# Shaping an antibody interface against a Pedobacter DUF6706 protein

The target was a DUF6706 family protein from Pedobacter, possibly a single domain of it: MTIGNYIKSKLNKFQFSIEDAELEAELINQDLSAATEYTKDHLIPIKKVLISIIPELLLAPDISEGDFSIKYKVDGIKAYYSLLCNDTGLPDIYNPSQDAIVDRSDIW

The starting binder was an antibody Fv, numbered sequentially along each chain: VH: EVQLLESGGRLVQPGGSLTLSCAASGFTFGDRSMSWLRQAPGKGLEWVSGILRDGSRTYYAASVKGRFTISRDNSKNTLYLQMNSLTADDTAVYYCAKGGENFPGIAYLAYWGQGTLVTVSS VL: DIQMTQSPSTLSASVGDRVNITCRASQSIRRHLAWYQQKPGKAPKFLMYKGSYLDTGVPSRFSGSGSGTEFTLTISSLQPDDFATYYCQHVLKPPYTFGQGTKVEIK

Here is the predicted structure of the unmutated complex.
């Protein structure tokens, strides 16, 4: 399966989707292409792509409200996002104290 | 230590051609996407072109598309920019650049060379 | 293409001042914004990604905010080393255009 289809499959498990053009733009930031065949060497870069995508999906204003399934979907994908941040060392924007970055003003 | 060194900038006539090179060291060149950027004297930054690590995809600013070609030789750790049909608007310092560890693509440019000057004068 | 516009073009400030630099995109770029610092005769230095996350070694007096079309770079207490030109760049999709720059000068 391609990298693009792998990422779409992961998002679809949480009932989220992404447009092909948006996915390709995010993949470029990780030096990836959606058409490339997925291998285990792509796992960490793909996790970083998902870390970039998930917060943007949660800001979409057209998510239907007033349904218990909406809250369940959001909680599920936020839990997944937290695991991705732990695996990659990138900051978790929903829990910033866990991934605190040391101030390096004396270095710079 | 990441080092990027541009070369080949010189004075050329309008309509002329020129190839720039960027010698890379201090990282595994074949594992990283690369970008060219430019800055006209006294002016702002402009992103010019980007190429993925294996050369499979290339991207260009509208101002240079069809005239410039980005390429790479991973066996020589060298990035290239072939510039054709040059005009005075192409006069600039040209930089090669790469992304950092967290965003190794062609946009978030953490490492830059010192630049090489191209002057197009009639 | 997405156009990026910075304001002000030039800003005069004293050491210790709070400085704000604004960047506006011609269409939503969500949080896909980078900031750079450039001193005369030198290559740009990368400051932050995603509009607000500092690169390694960038002092904590630098901060960023905003999403969509409006973004702000703030220097909470200007230091002598901070007199430079600052650029925003959208990183949503190629081509990755820059703002025209904001020069921060000593008063």

The site on the target combined helical residues, including Glu22, Glu26, Ile28, Asn29 and Glu56, with loop residues such as Glu19, Asp31 and Leu32. It thus offered many carboxylates and some nonpolar surface. All structures and binding changes here were computed, not measured. Each step was compared with the baseline, the best design up to that point.

## CDR-L1 and CDR-H3 along the helix

Step 1 swapped light-chain Arg30 to Tyr and His32 to Phe, and the pair scored above the start. Arg30 had formed a salt bridge with target Glu22, and His32 a hydrogen bond with Glu26. In a shifted pose, Tyr30 hydrogen-bonded to target Glu19 and lay against Ala21 and Glu22, while Phe32 covered Glu22, Ala25 and Glu26. The rings may have suited the flat surface offered by alanines and glutamate stems. Both swaps entered the baseline.

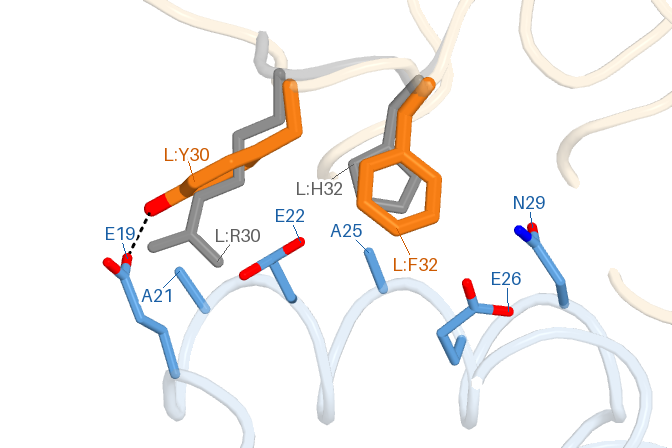
Light-chain Arg30 to Tyr and His32 to Phe near target Glu19, Glu22 and Glu26, with old side chains gray, new ones orange and target residues blue. Here and below, any dashes link polar atoms that lie close in one sampled model; some don't hold up in repeat predictions, and the text doesn't count them.

In step 2, heavy-chain Tyr108 to Asn with light-chain Phe32 to Leu underperformed in silico. Tyr108 had rested on target Asn29, which Asn108 only grazed, and Leu32 made little contact with the helix. Either loss of ring packing could have been responsible.

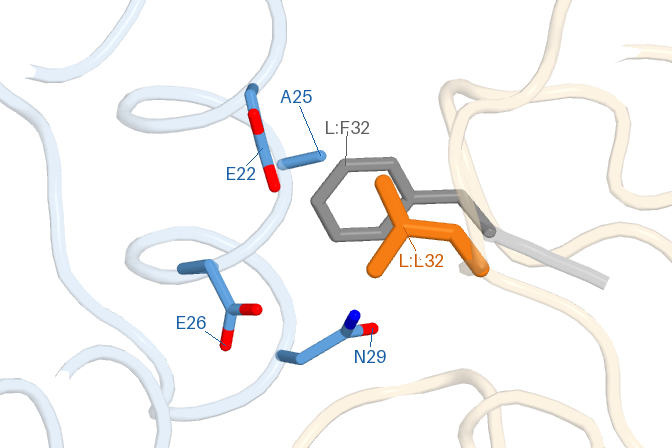
Light-chain Phe32 to Leu beside target Glu22, Ala25, Glu26 and Asn29.

Step 3 paired heavy-chain Tyr108 to Thr with light-chain Phe32 to Lys and scored below the baseline. Lys32 kept the ring's packing partners and added salt bridges to target Glu22 and Glu26, but Thr108 scarcely reached Asn29. Complementary charges were not enough to carry the pair.

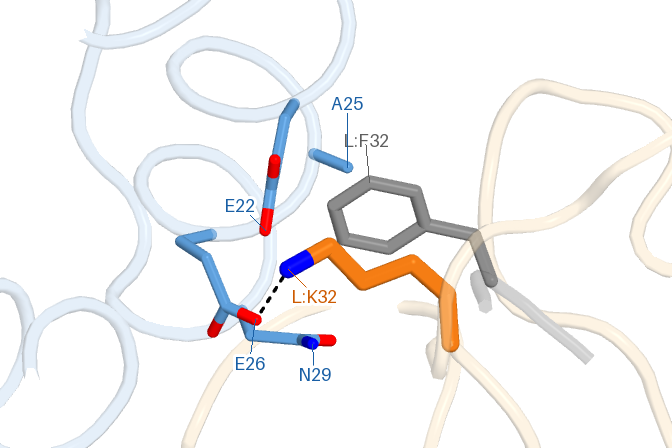
Light-chain Phe32 to Lys beside target Glu22, Ala25 and Glu26.

Heavy-chain Gly105 to Lys, in step 4, was predicted to be severely damaging. The glycine had shared a backbone hydrogen bond with target Asn29, whereas the variant could not be placed reliably. Glycine allows backbone angles that other residues resist, which this loop may have needed.

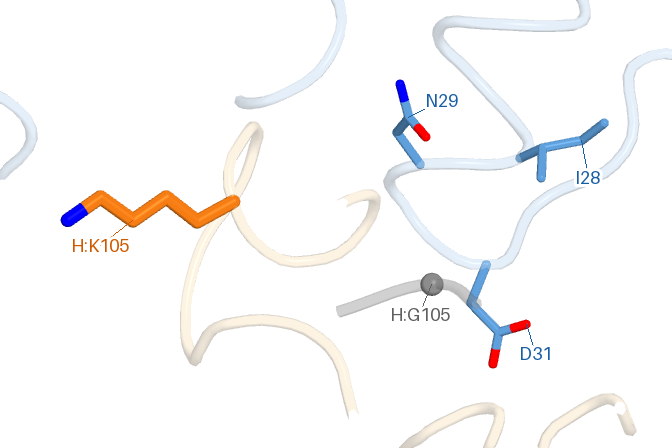
Heavy-chain Gly105 to Lys, overlaid on the earlier pose near target Ile28, Asn29 and Asp31.

Step 5 combined heavy-chain Tyr108 to Asp with light-chain Phe32 to Tyr and scored far below the baseline. No dependable pose emerged. The swaps traded the ring on target Asn29 for a negative charge facing an acidic site and added a hydroxyl to the other ring, but their effects could not be separated.

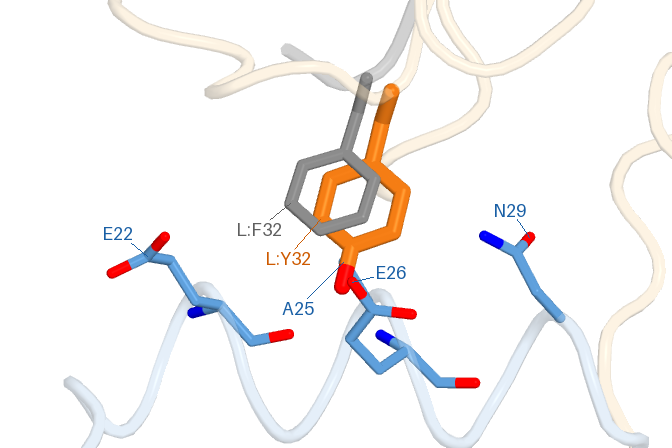
Light-chain Phe32 to Tyr, overlaid on the earlier pose near target Glu22, Ala25 and Glu26.

In step 6, heavy-chain Phe103 to Val outperformed the baseline in silico. Phe103 had leaned on target Asn29, while valine had no lasting target contact. The pose moved, bringing heavy-chain Tyr59 onto target Ile28 and light-chain Arg31 onto Leu59, although some CDR-H3 contacts with Gln30 disappeared. Removing bulk perhaps let the Fv settle better. Val103 was carried forward.

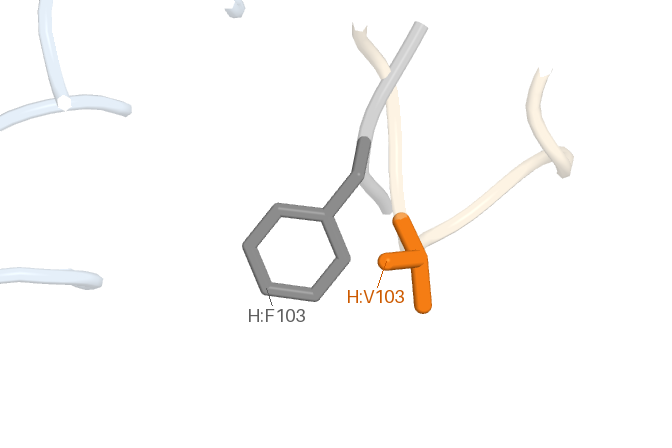
Heavy-chain Phe103 to Val, with no target residue near enough to draw.

## The heavy-chain loops and CDR-L2

Step 7, heavy-chain Tyr59 to Arg with Tyr108 to Gly, was predicted to be highly damaging. The tyrosines had covered target Ile28 and Asn29 respectively, and without them the pose was uncertain. Lost packing was a plausible cause, though neither swap was tested alone.

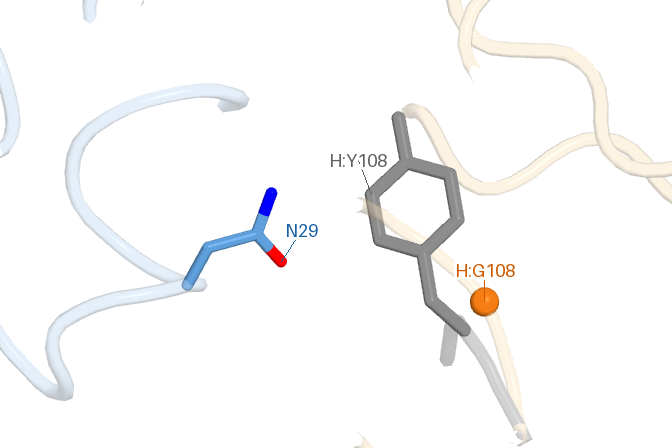
Heavy-chain Tyr108 to Gly, overlaid on the earlier pose near target Asn29.

Step 8 changed heavy-chain Arg53 to Ser and Pro104 to Arg, and it underperformed badly in silico. In a shifted pose, Ser53 hydrogen-bonded to target Asp31 but gave up arginine's salt bridge. Pro104 had only brushed target Asn29 and Gln30; Arg104 made a backbone hydrogen bond with Asn29 but came close to the like charge of Lys48.

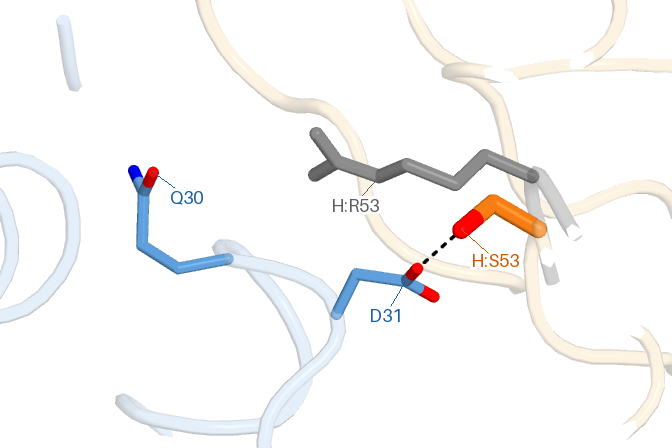
Heavy-chain Arg53 to Ser beside target Gln30 and Asp31.

Step 9 tested heavy-chain Pro104 to Arg alone, which also scored far below the baseline. The bond to target Asn29 and the approach to Lys48 recurred, while CDR-H2 lost contacts with Asp31. This swap was therefore sufficient for a large predicted loss, perhaps through repulsion or the removal of proline's rigidity.

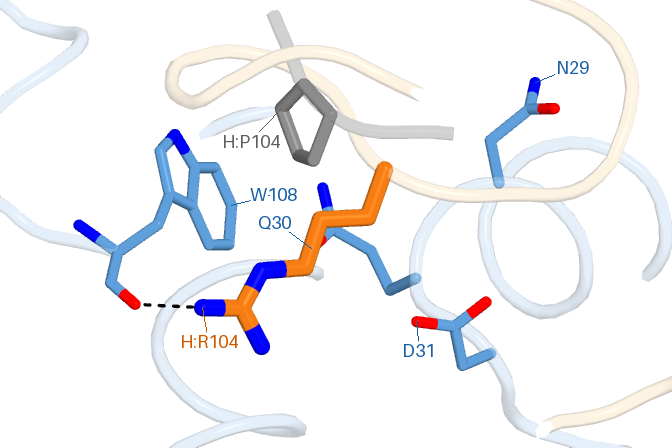
Heavy-chain Pro104 to Arg near target Asn29, Gln30, Asp31 and Trp108.

For step 10, light-chain Lys50 to Asn, the prediction was severe damage. Lysine had formed a salt bridge with target Glu26, hydrogen-bonded to Ser52 and lain against Glu56. The shorter, neutral asparagine held none of these, and the distant salt bridge from heavy-chain Arg53 to target Asp31 vanished too. Reach and positive charge probably both mattered.

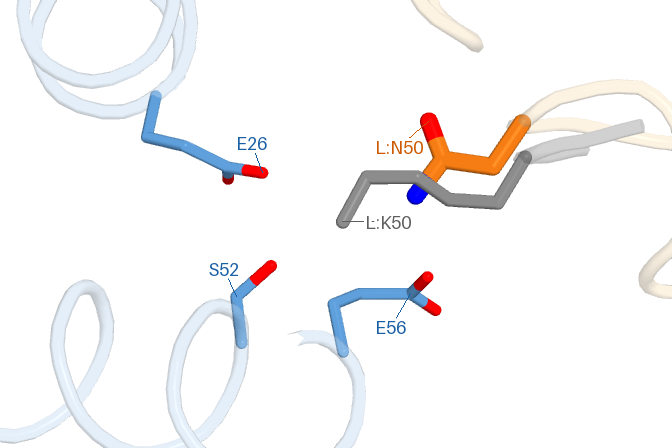
Light-chain Lys50 to Asn near target Glu26, Ser52 and Glu56.

Heavy-chain Gly105 to Leu scored below the baseline in step 11. Glycine now only skimmed target Asn29, and leucine found no steady partner. The pose shifted, and heavy-chain Tyr59 and Tyr108 lost their packing, suggesting that glycine mattered through loop shape.

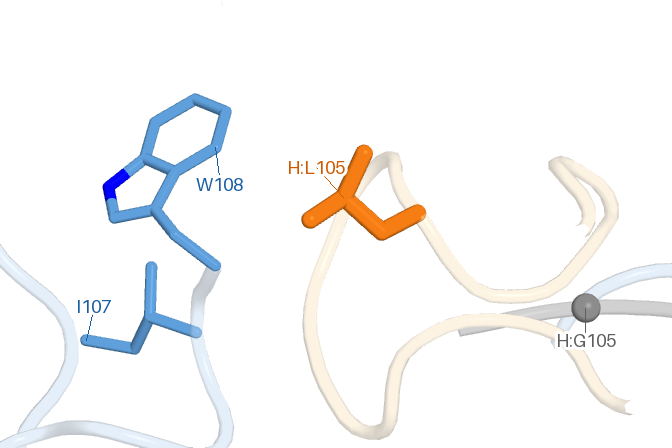
Heavy-chain Gly105 to Leu near target Ile107 and Trp108.

Step 12, heavy-chain Ile106 to Met, was predicted to be tolerated, with no real gain. Isoleucine had lightly touched target Asn29. Methionine reached Ile28, but heavy-chain Tyr108 came off Asn29, so the changes may have cancelled. Ile106 stayed.

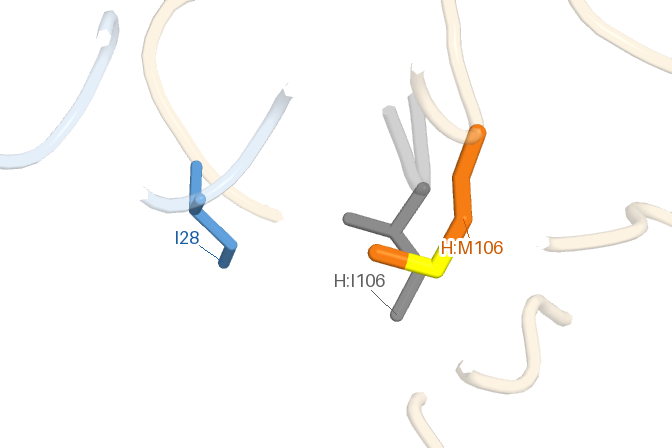
Heavy-chain Ile106 to Met beside target Ile28.

In step 13, heavy-chain Arg57 to Val scored level with the baseline. Arginine's faint contact with target Ser33 disappeared, apparently at little cost. The swap was not kept.

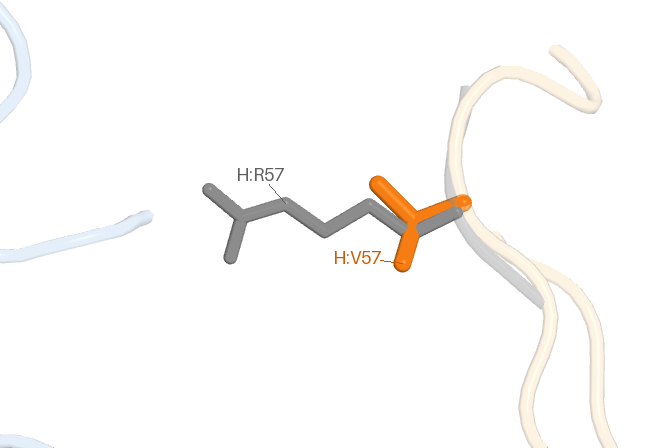
Heavy-chain Arg57 to Val, with no target residue near enough to draw.

## CDR-L1 and the surroundings of target Asp31

Step 14 returned light-chain Tyr30 to Arg and scored far below the baseline. Tyrosine had engaged target Glu19, Ala21 and Glu22, whereas the arginine variant had no trustworthy pose. This single swap supported the value of Tyr30 itself: here, a hydrogen-bonding ring seemed to suit the acidic patch better than a positive charge.

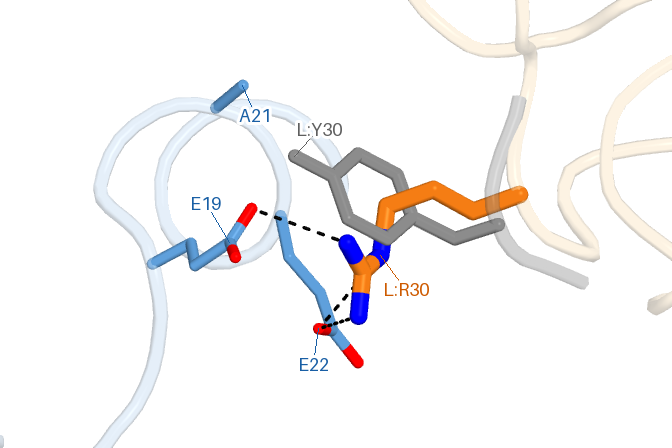
Light-chain Tyr30 to Arg near target Glu19, Ala21 and Glu22.

Step 15 joined heavy-chain Arg53 to Trp with light-chain Tyr96 to Phe, and was predicted to be strongly damaging. Tryptophan lost arginine's bonds to target Asp31, the pose moved, and heavy-chain Leu52 also left Asp31. Either ring at light-chain 96 only grazed target Ile28. The contacts pointed toward Trp53, without isolating it.

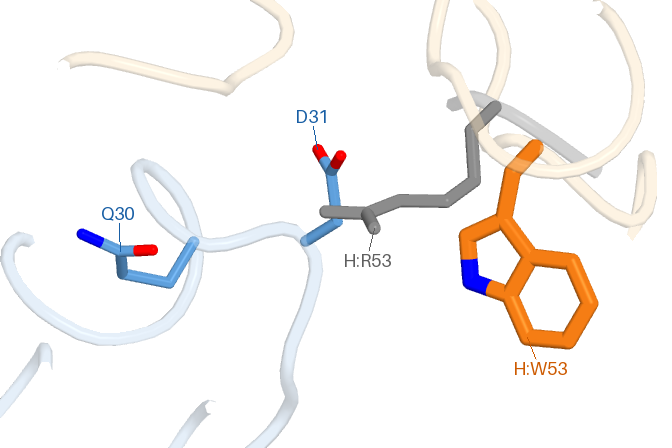
Heavy-chain Arg53 to Trp beside target Gln30 and Asp31.

Step 16 tried heavy-chain Gly105 to Lys on the current baseline, where it underperformed by a wide margin in silico. Like glycine, lysine hardly met target Asn29, but the pose shifted and heavy-chain Tyr59 and Tyr108 lost their packing. As with leucine, a side chain here seemed to disturb the surrounding fit.

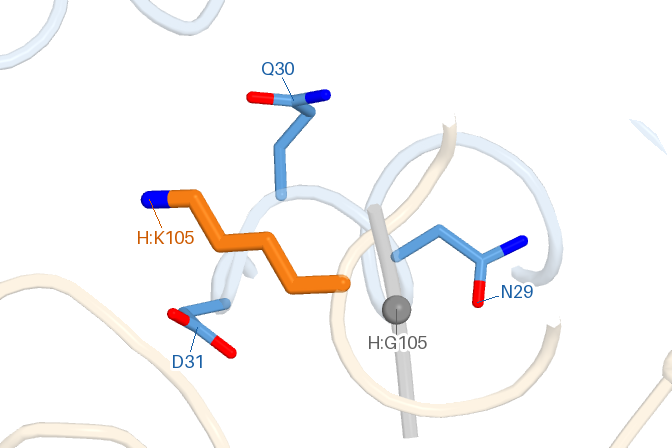
Heavy-chain Gly105 to Lys near target Asn29, Gln30 and Asp31.

Heavy-chain Leu52 to Phe, in step 17, was predicted to be advantageous. Leucine had packed only against target Asp31, while phenylalanine also reached Ile28 and Leu32, and heavy-chain Arg57 gained a hydrogen bond to target Ser33. The larger ring probably helped by burying nonpolar surface. Phe52 joined the baseline.

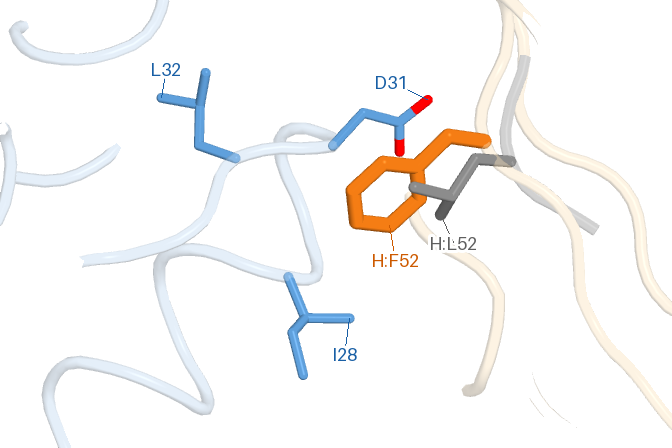
Heavy-chain Leu52 to Phe beside target Ile28, Asp31 and Leu32.

Step 18 swapped heavy-chain Arg53 to Ser, which scored about the same as the baseline. Serine lost the salt bridge to target Asp31 and a hydrogen bond to the Gln30 backbone, yet still hydrogen-bonded to Asp31 through both backbone and side chain. The charge thus appeared dispensable, at least beside Phe52. Arg53 was retained.

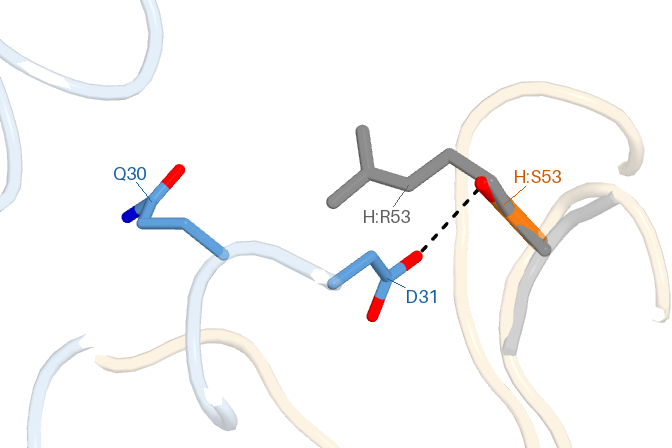
Heavy-chain Arg53 to Ser beside target Gln30 and Asp31.

## The whole interface

The best design came from step 17 and carried light-chain Tyr30 and Phe32 with heavy-chain Phe52 and Val103. It scored far above the start, with a confidently predicted interface.

Its sequence was: VH: EVQLLESGGRLVQPGGSLTLSCAASGFTFGDRSMSWLRQAPGKGLEWVSGIFRDGSRTYYAASVKGRFTISRDNSKNTLYLQMNSLTADDTAVYYCAKGGENVPGIAYLAYWGQGTLVTVSS VL: DIQMTQSPSTLSASVGDRVNITCRASQSIYRFLAWYQQKPGKAPKFLMYKGSYLDTGVPSRFSGSGSGTEFTLTISSLQPDDFATYYCQHVLKPPYTFGQGTKVEIK

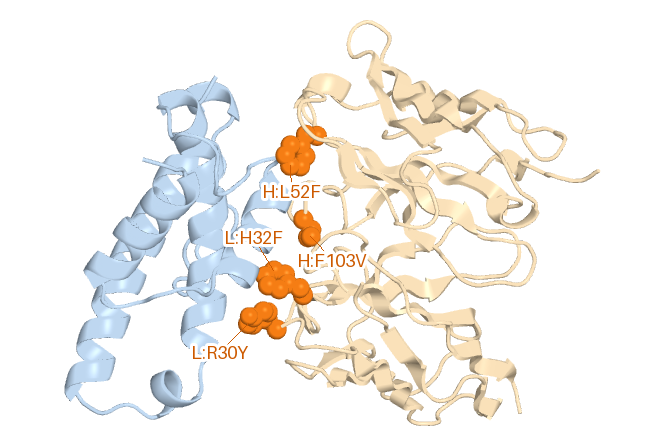
The final complex, with the target pale blue, the binder pale orange and side chains that differ from the start as orange spheres.

The predictions favored aromatic rings along the target's helix: light-chain Tyr30 over Glu19, Ala21 and Glu22, and heavy-chain Phe52 across Ile28, Asp31 and Leu32. Light-chain Phe32 over target Ala25 and heavy-chain Tyr108 on target Asn29 fitted this pattern, though neither was changed alone.

They also favored a long, positive side chain at light-chain 50, between target Glu26 and Glu56, and hydrogen-bond donors for target Asp31, supplied by heavy-chain Ser33 and either Arg or Ser at 53. In CDR-H3 they preferred Val over Phe at 103, with Pro104 and Gly105 intact.

The changes to avoid, on these predictions, were added bulk at heavy-chain 105, a short neutral replacement for light-chain Lys50, and arginine at heavy-chain 104 or light-chain 30. Acidic as this target was, positive charge was favored only in the right place.